The target is the phospholipid transport system transporter-binding protein from Giesbergeria.

Target sequence: MPPSVNAPGAPALALPAELTHPQAAATLARLQQAFTTHTDAVLVLDASALRQFDTSALAVLLECRRTVLGQGRSLQVQGLPAALGRMAVLYGVDGLLGLAKAESVE

Starting binder: MRERAREILRKFAEVNGMDEEEVERKFERALRDLGIEAEKFQKRMERIYDNGKKKELFKFLYYLVQ

All structures and binding outcomes described here come from calculation rather than experiment.

## Step 1: G35M and R44K

Q: The binder's loop residue Gly35 grazes target Leu96. Its Arg44, in helix 3, hydrogen-bonds to the backbone of target Val89 and Leu90 and rests against Gly92. What happens with G35M and R44K?

A: The pair is predicted to be very damaging, and the starting design remains the incumbent. No reliable bound arrangement emerges. The loop may need glycine's flexibility, or lysine may suit this spot poorly, but the effects cannot be separated.

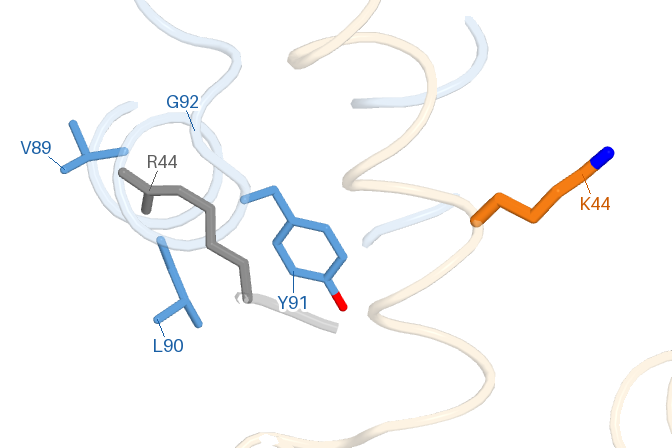
R44K overlaid on the earlier pose, with the old side chain gray, the new one orange, and target Val89, Leu90, Tyr91 and Gly92 blue. The close-ups each come from a single predicted structure, whose polar contacts are dashed; the text counts only contacts that most of the models share.

## Step 2: I48M and K59A

Q: Binder Ile48, in helix 3, lies against target Leu90 and Tyr91. Binder Lys59, in helix 4, touches target His21 and forms a salt bridge with Asp54. How do I48M and K59A fare?

A: The calculation strongly disfavors them, so the incumbent stays. The variant cannot be placed on the target with confidence. Flexible methionine may fit less snugly than branched isoleucine, and alanine may be too short to reach its neighbors.

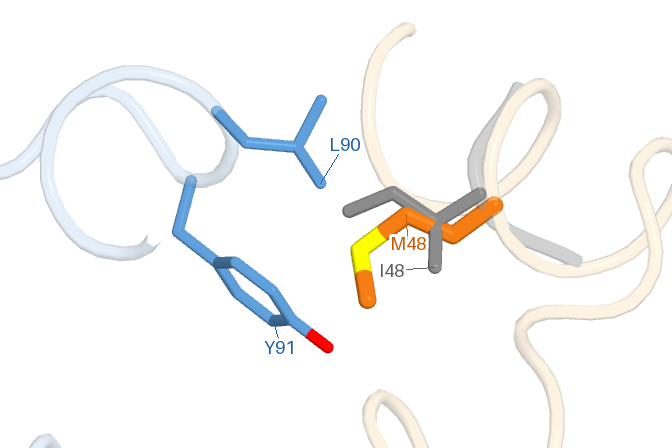
I48M superimposed on the earlier pose, beside target Leu90 and Tyr91.

## Step 3: L34M and K59I

Q: In binder helix 2, Leu34 contacts target Leu62 and Arg66, while binder Lys59 touches target His21 and pairs with Asp54. What follows from L34M and K59I?

A: This is a predicted gain, and both swaps enter the incumbent. Met34 keeps leucine's partners and adds a backbone hydrogen bond with target Arg65. Ile59 gives up the salt bridge and sits against target His21 and Ser56, suggesting that nonpolar bulk can replace the charge.

Elsewhere, binder Tyr63 gains a hydrogen bond to target His21. Binder Glu56 loses one to the backbone of target Thr55 but escapes the like charge of Asp54. Neither swap can be credited alone.

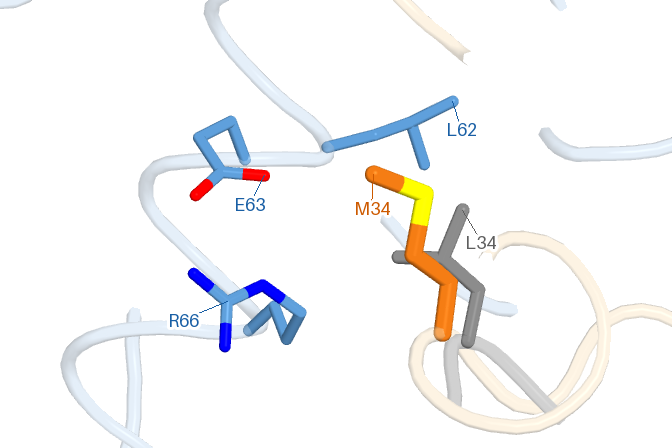
L34M with target Leu62, Glu63 and Arg66.

## Step 4: F41W and F60H

Q: Binder Phe41, in helix 3, touches target Tyr91. Binder Phe60, in helix 4, nestles among target Thr55, Leu58, Ala59, Leu62 and Tyr91, with a backbone hydrogen bond to Thr55. What do F41W and F60H do?

A: They are predicted to diminish binding sharply and are dropped. The model finds no convincing complex. Polar histidine plausibly suits the largely hydrophobic pocket poorly, and tryptophan's larger ring may add to the trouble.

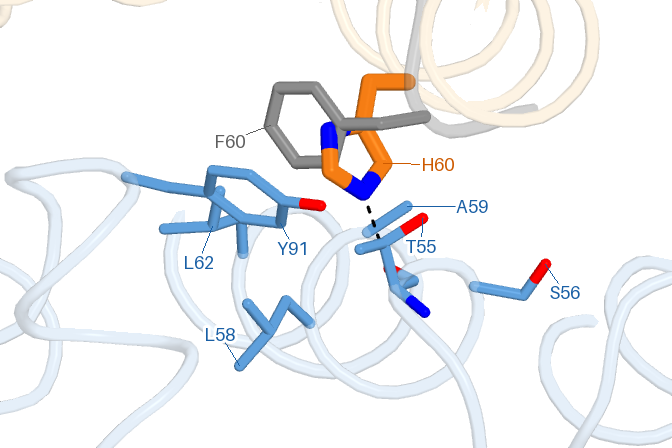
F60H among target Thr55, Ser56, Leu58, Ala59, Leu62 and Tyr91.

## Step 5: I48W and L57F

Q: Binder Ile48 meets target Leu90 and Tyr91, and binder Leu57, in helix 4, just brushes that tyrosine. What is the effect of I48W and L57F?

A: A large predicted loss leaves the incumbent in place. The variant's position on the target is uncertain, but two bulkier aromatic side chains could crowd the space around target Tyr91.

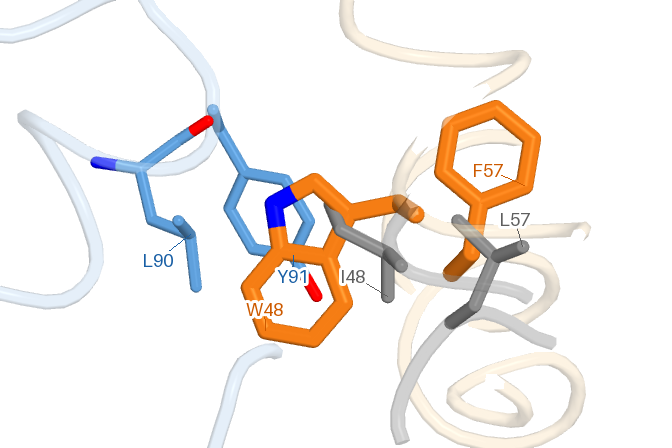
I48W and L57F near target Leu90 and Tyr91.

## Step 6: M34L and Y63M

Q: Binder Met34 contacts target Leu62 and Arg66 and has a backbone hydrogen bond with Arg65. Binder Tyr63, in helix 4, hydrogen-bonds to target His21 and lies against it, Ala24 and Ser56. How do M34L and Y63M compare?

A: They are predicted to boost binding greatly, giving an incumbent that differs from the start by K59I and Y63M. The restored Leu34 touches target Leu62 and Arg66 without the Arg65 bond. Met63 leaves target His21 and settles against Ala24, Ser56 and Ala59.

A slim, flexible side chain may fit these small residues better than a ring does, even at the cost of hydrogen bonds. The return to leucine may also contribute.

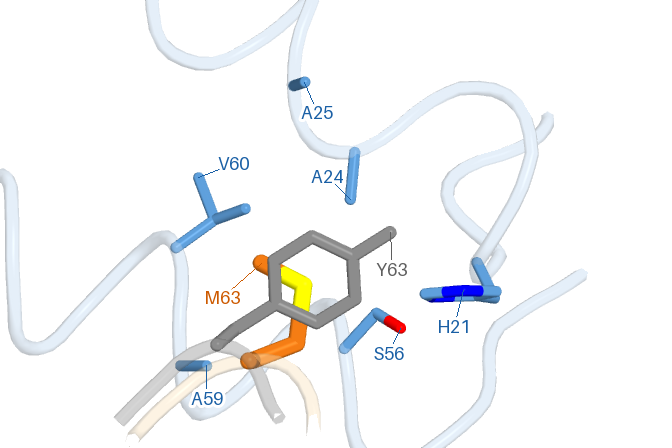
Y63M with target His21, Ala24, Ala25, Ser56, Ala59 and Val60.

## Step 7: F41H and L57E

Q: Binder Phe41 leans on target Tyr91, and binder Leu57 now makes a backbone hydrogen bond with the same residue. What comes of F41H and L57E?

A: The pair is heavily disfavored by the calculation and is set aside. No dependable binding geometry is found. Both swaps bring polarity to the surroundings of target Tyr91, and partly burying a glutamate could be especially costly.

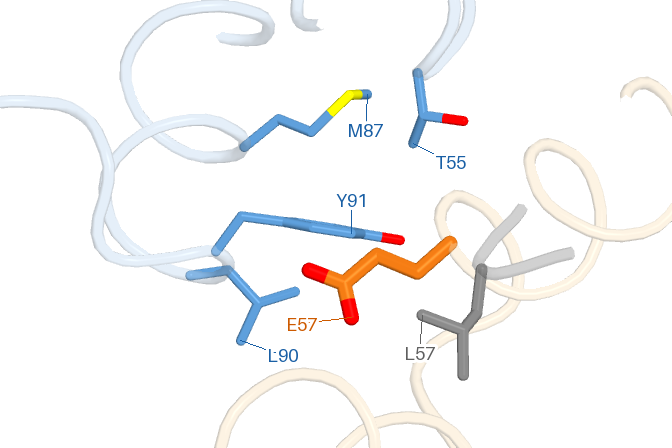
L57E overlaid on the earlier pose, with target Thr55, Met87, Leu90 and Tyr91.

## Step 8: I59L and Y62V

Q: Binder Ile59 now touches target His21, Asp54 and Ser56. Its helix 4 neighbor Tyr62 also rests on target His21. What happens with I59L and Y62V?

A: The swaps are predicted to be tolerated, with too little change to replace the incumbent. Leu59 keeps target His21 and Asp54 but loses Ser56, and Val62 hardly reaches His21. The ring at binder position 62 therefore seems dispensable, at least in this pairing.

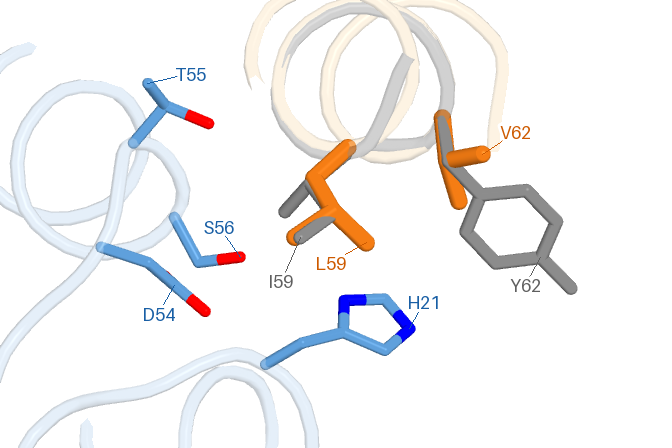
I59L and Y62V beside target His21, Asp54, Thr55 and Ser56.

## Step 9: D33Y and E56N

Q: Binder Asp33, in helix 2, only skims target Arg66. Binder Glu56, in helix 4, has a backbone hydrogen bond with target Thr55. How do D33Y and E56N fare?

A: The pair is predicted to be advantageous, and both swaps are carried forward. Tyr33 lies along target Glu63 and Arg66, with a hydrogen bond to the first and a backbone hydrogen bond with the second. Asn56 keeps the bond with target Thr55 and now packs against it too, while binder Leu34 loses touch with target Arg66.

The gain could reflect the added contacts, or the removal of negative charges near a surface bearing Asp54 and Glu63.

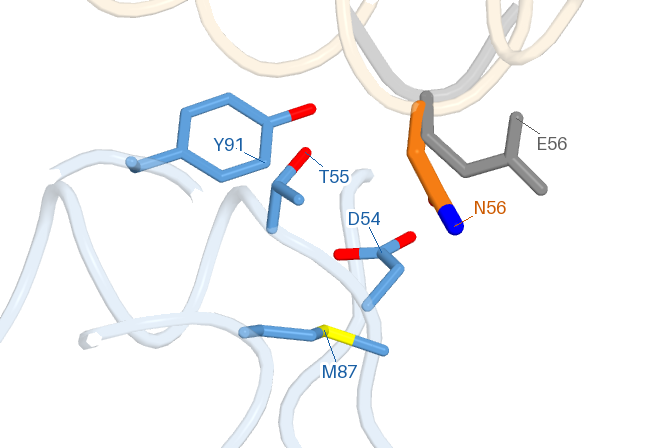
E56N with target Asp54, Thr55, Met87 and Tyr91.

## Step 10: L34I and L57K

Q: Binder Leu34 now contacts target Leu62 and has a backbone hydrogen bond with Arg65. Binder Leu57 has one with target Tyr91. What do L34I and L57K do?

A: The predicted loss is large, and neither is kept. There is no trustworthy complex to inspect. Isoleucine branches closer to the backbone than leucine and may fit the helix less well, while lysine puts a charge in probably hydrophobic surroundings.

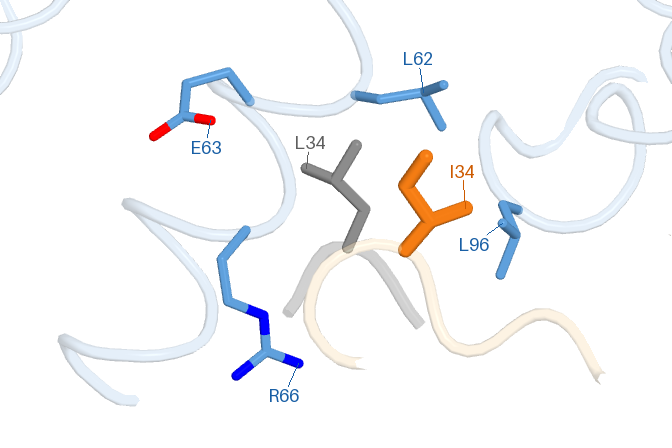
L34I superimposed on the earlier pose, near target Leu62, Glu63, Arg66 and Leu96.

## Step 11: L34A and M63N

Q: Binder Leu34 sits against target Leu62, and binder Met63 covers target Ala24, Ser56 and Ala59. What follows from L34A and M63N?

A: Predicted binding diminishes steeply, so the incumbent holds. The calculation cannot settle on a placement for this variant. Both swaps remove nonpolar surface, which likely weakens packing at two separate patches.

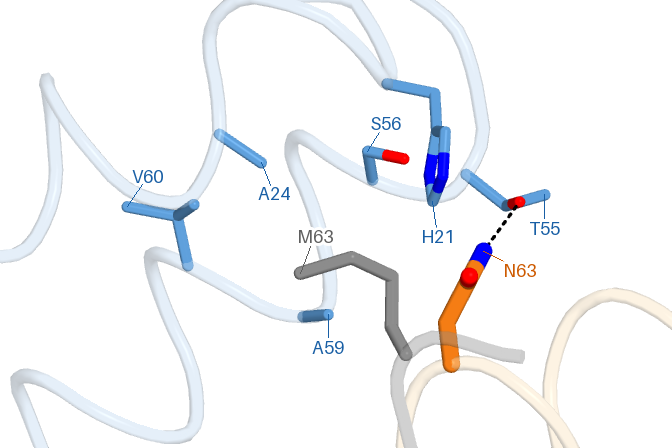
M63N among target His21, Ala24, Thr55, Ser56, Ala59 and Val60.

## Step 12: Y33D and L34G

Q: Binder Tyr33 engages target Glu63 and Arg66, and binder Leu34 meets target Leu62 and Arg65. What is the effect of Y33D and L34G?

A: Together they are predicted to be highly damaging and are discarded. Asp33 touches only target Arg66. Gly34 retains the backbone bond with target Arg65 but has no side chain to offer Leu62. Binder Ile36 also shifts from target Val93 to Leu96. Lost packing and glycine's tendency to loosen a helix are plausible causes.

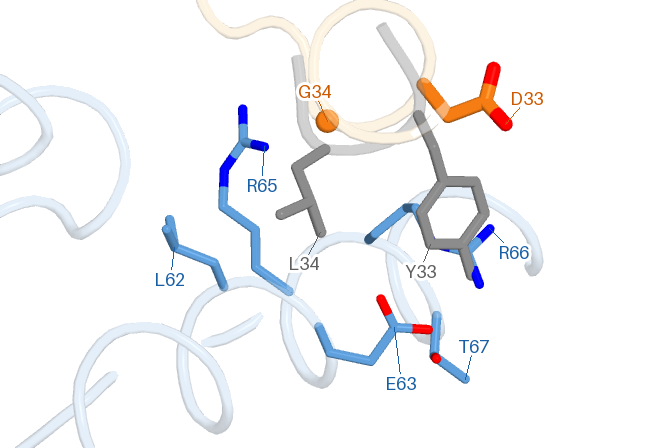
L34G and Y33D with target Leu62, Glu63, Arg65, Arg66 and Thr67.

## Step 13: R44I and I48V

Q: Binder Arg44 hydrogen-bonds to the backbone of target Val89 and Leu90, and binder Ile48 contacts target Leu90 and Tyr91. How do R44I and I48V compare?

A: The calculation finds little difference, and the incumbent is retained. Ile44 loses the hydrogen bonds but reaches target Tyr91, while Val48 keeps only Leu90. One position may be taking over the other's packing. Arginine appears replaceable here, which casts some suspicion on G35M in step 1.

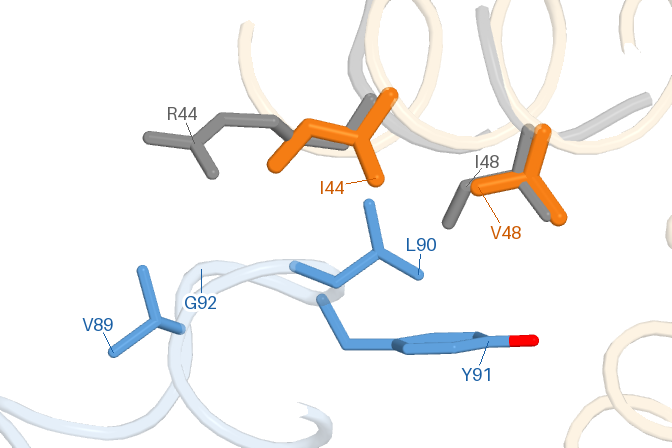
R44I and I48V beside target Val89, Leu90, Tyr91 and Gly92.

## Step 14: Y33F and L34F

Q: Binder Tyr33 hydrogen-bonds to target Glu63 and lies along Arg66, while binder Leu34 rests on target Leu62. What happens with Y33F and L34F?

A: The calculation disfavors them by a wide margin, and the incumbent stands. Phe33 keeps target Arg66 but loses Glu63. Phe34 spreads across target Leu62, Glu63 and Arg66 and lacks the backbone bond with Arg65. A ring at binder position 34 may be too bulky to sit well, although the missing tyrosine hydroxyl could play a part.

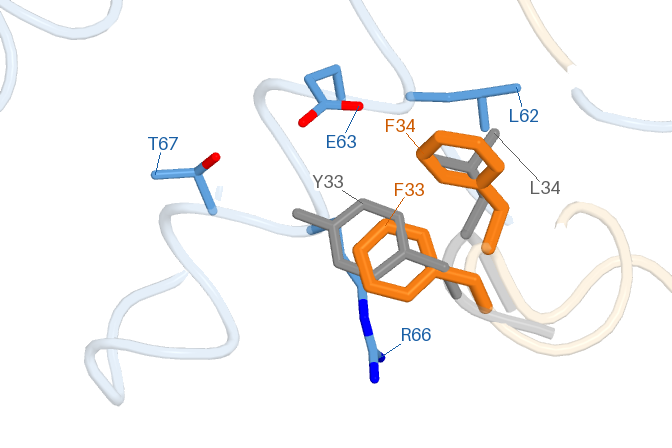
L34F and Y33F near target Leu62, Glu63, Arg66 and Thr67.

## Step 15: I36F and L57F

Q: The binder's loop residue Ile36 touches target Val93, and its Leu57 has a backbone hydrogen bond with target Tyr91. What comes of I36F and L57F?

A: The result is a large predicted loss, so neither is adopted. Phe36 reaches target Leu62, Val93 and Leu96, and Phe57 adds packing against Tyr91.

However, binder Tyr33 loses its hydrogen bond to target Glu63, and binder Phe41 and Asn56 stop packing against target Tyr91 and Thr55, respectively. The new rings seem to make their contacts by displacing existing ones.

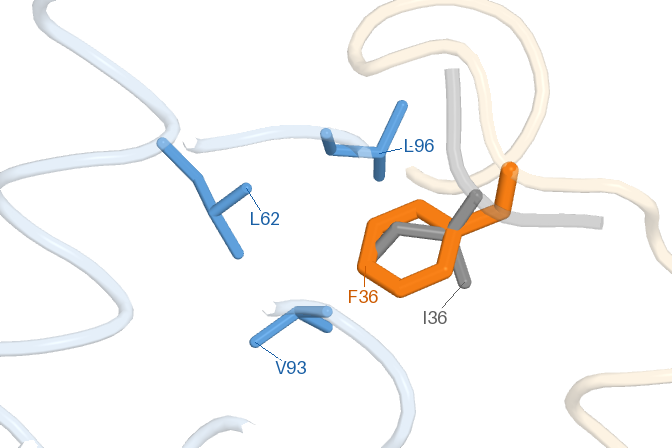
I36F with target Leu62, Val93 and Leu96.

## Step 16: F41W and K53A

Q: Binder Phe41 lies against target Tyr91, and Lys53, in a binder loop, grazes target Leu90. How do F41W and K53A fare?

A: They are predicted to diminish binding severely, and the incumbent is unchanged. Trp41 trades packing against target Tyr91 for a hydrogen bond to its backbone, and Ala53 only brushes that residue. Binder Arg44 gains contact with target Tyr91 and Gly92, while binder Ile36 loses target Val93.

Tryptophan may disturb this patch, consistent with step 4, though neither step tests it alone.

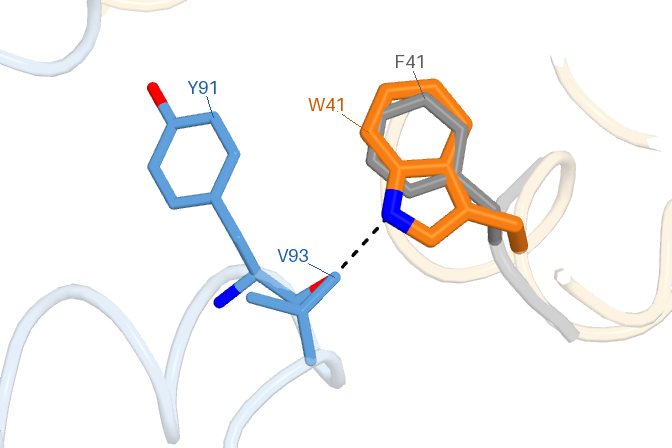
F41W beside target Tyr91 and Val93.

## Step 17: Y33D and K40E

Q: Binder Tyr33 packs and hydrogen-bonds with target Glu63 and Arg66. Binder Lys40, in helix 3, skims target Gly92. What do Y33D and K40E do?

A: The pair is predicted to be roughly neutral, so the incumbent stays. Asp33 scarcely reaches target Arg66, and Glu40 has no lasting contact. Binder Leu34 regains target Arg66 and binder Arg44 picks up target Tyr91 and Gly92, perhaps compensating.

Tolerance of Y33D here points toward L34G as the main problem in step 12, and hints that E56N mattered in step 9.

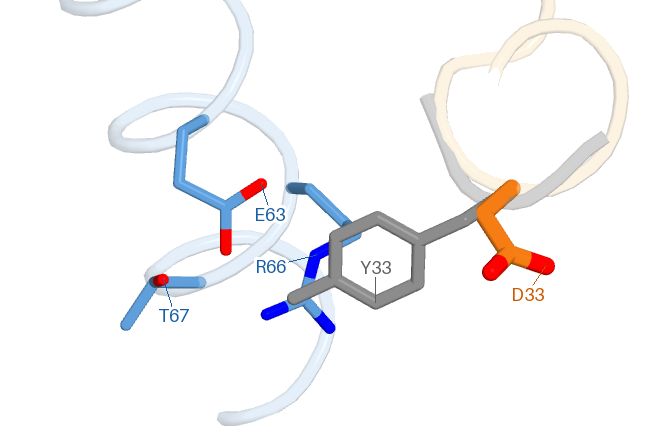
Y33D with target Glu63, Arg66 and Thr67.

## The final design and its lessons

The best design overall is the incumbent from step 9. It carries D33Y, E56N, K59I and Y63M, and the calculation strongly favors it over the start, with a confidently predicted interface.

Final binder: MRERAREILRKFAEVNGMDEEEVERKFERALRYLGIEAEKFQKRMERIYDNGKKKNLFIFLYMLVQ

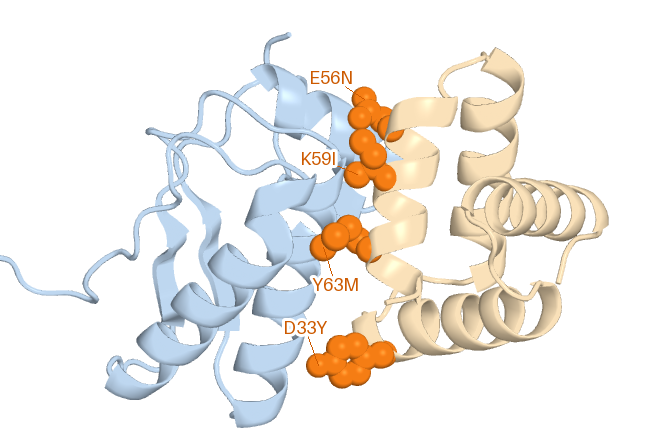
The final complex, with the target pale blue, the binder pale orange and the side chains that differ from the start as orange spheres.

The predictions favor a closely fitted hydrophobic center: binder Phe60 among target Thr55, Leu58, Ala59, Leu62 and Tyr91, with binder Phe41, Ile48 and Leu57 around that tyrosine. Alongside, they favor leucine at binder position 34 against target Leu62, and isoleucine at 36 against target Val93.

On binder helix 4, the preferred combination is a neutral asparagine at 56, an aliphatic residue at 59 and a slender methionine at 63. Binder positions 33, 40, 44 and 62 appear more forgiving, and valine at 48 is tolerated alongside isoleucine at 44.

Because every swap came in a pair, advice on single positions is an inference. With that caution, the predictions favor avoiding polar or charged side chains at binder positions 41, 57, 60 and 63, larger aromatics at 34, 36, 41, 48 and 57, and very small residues at 34. Extra contacts or hydrogen bonds seem worth little when they disturb the existing packing.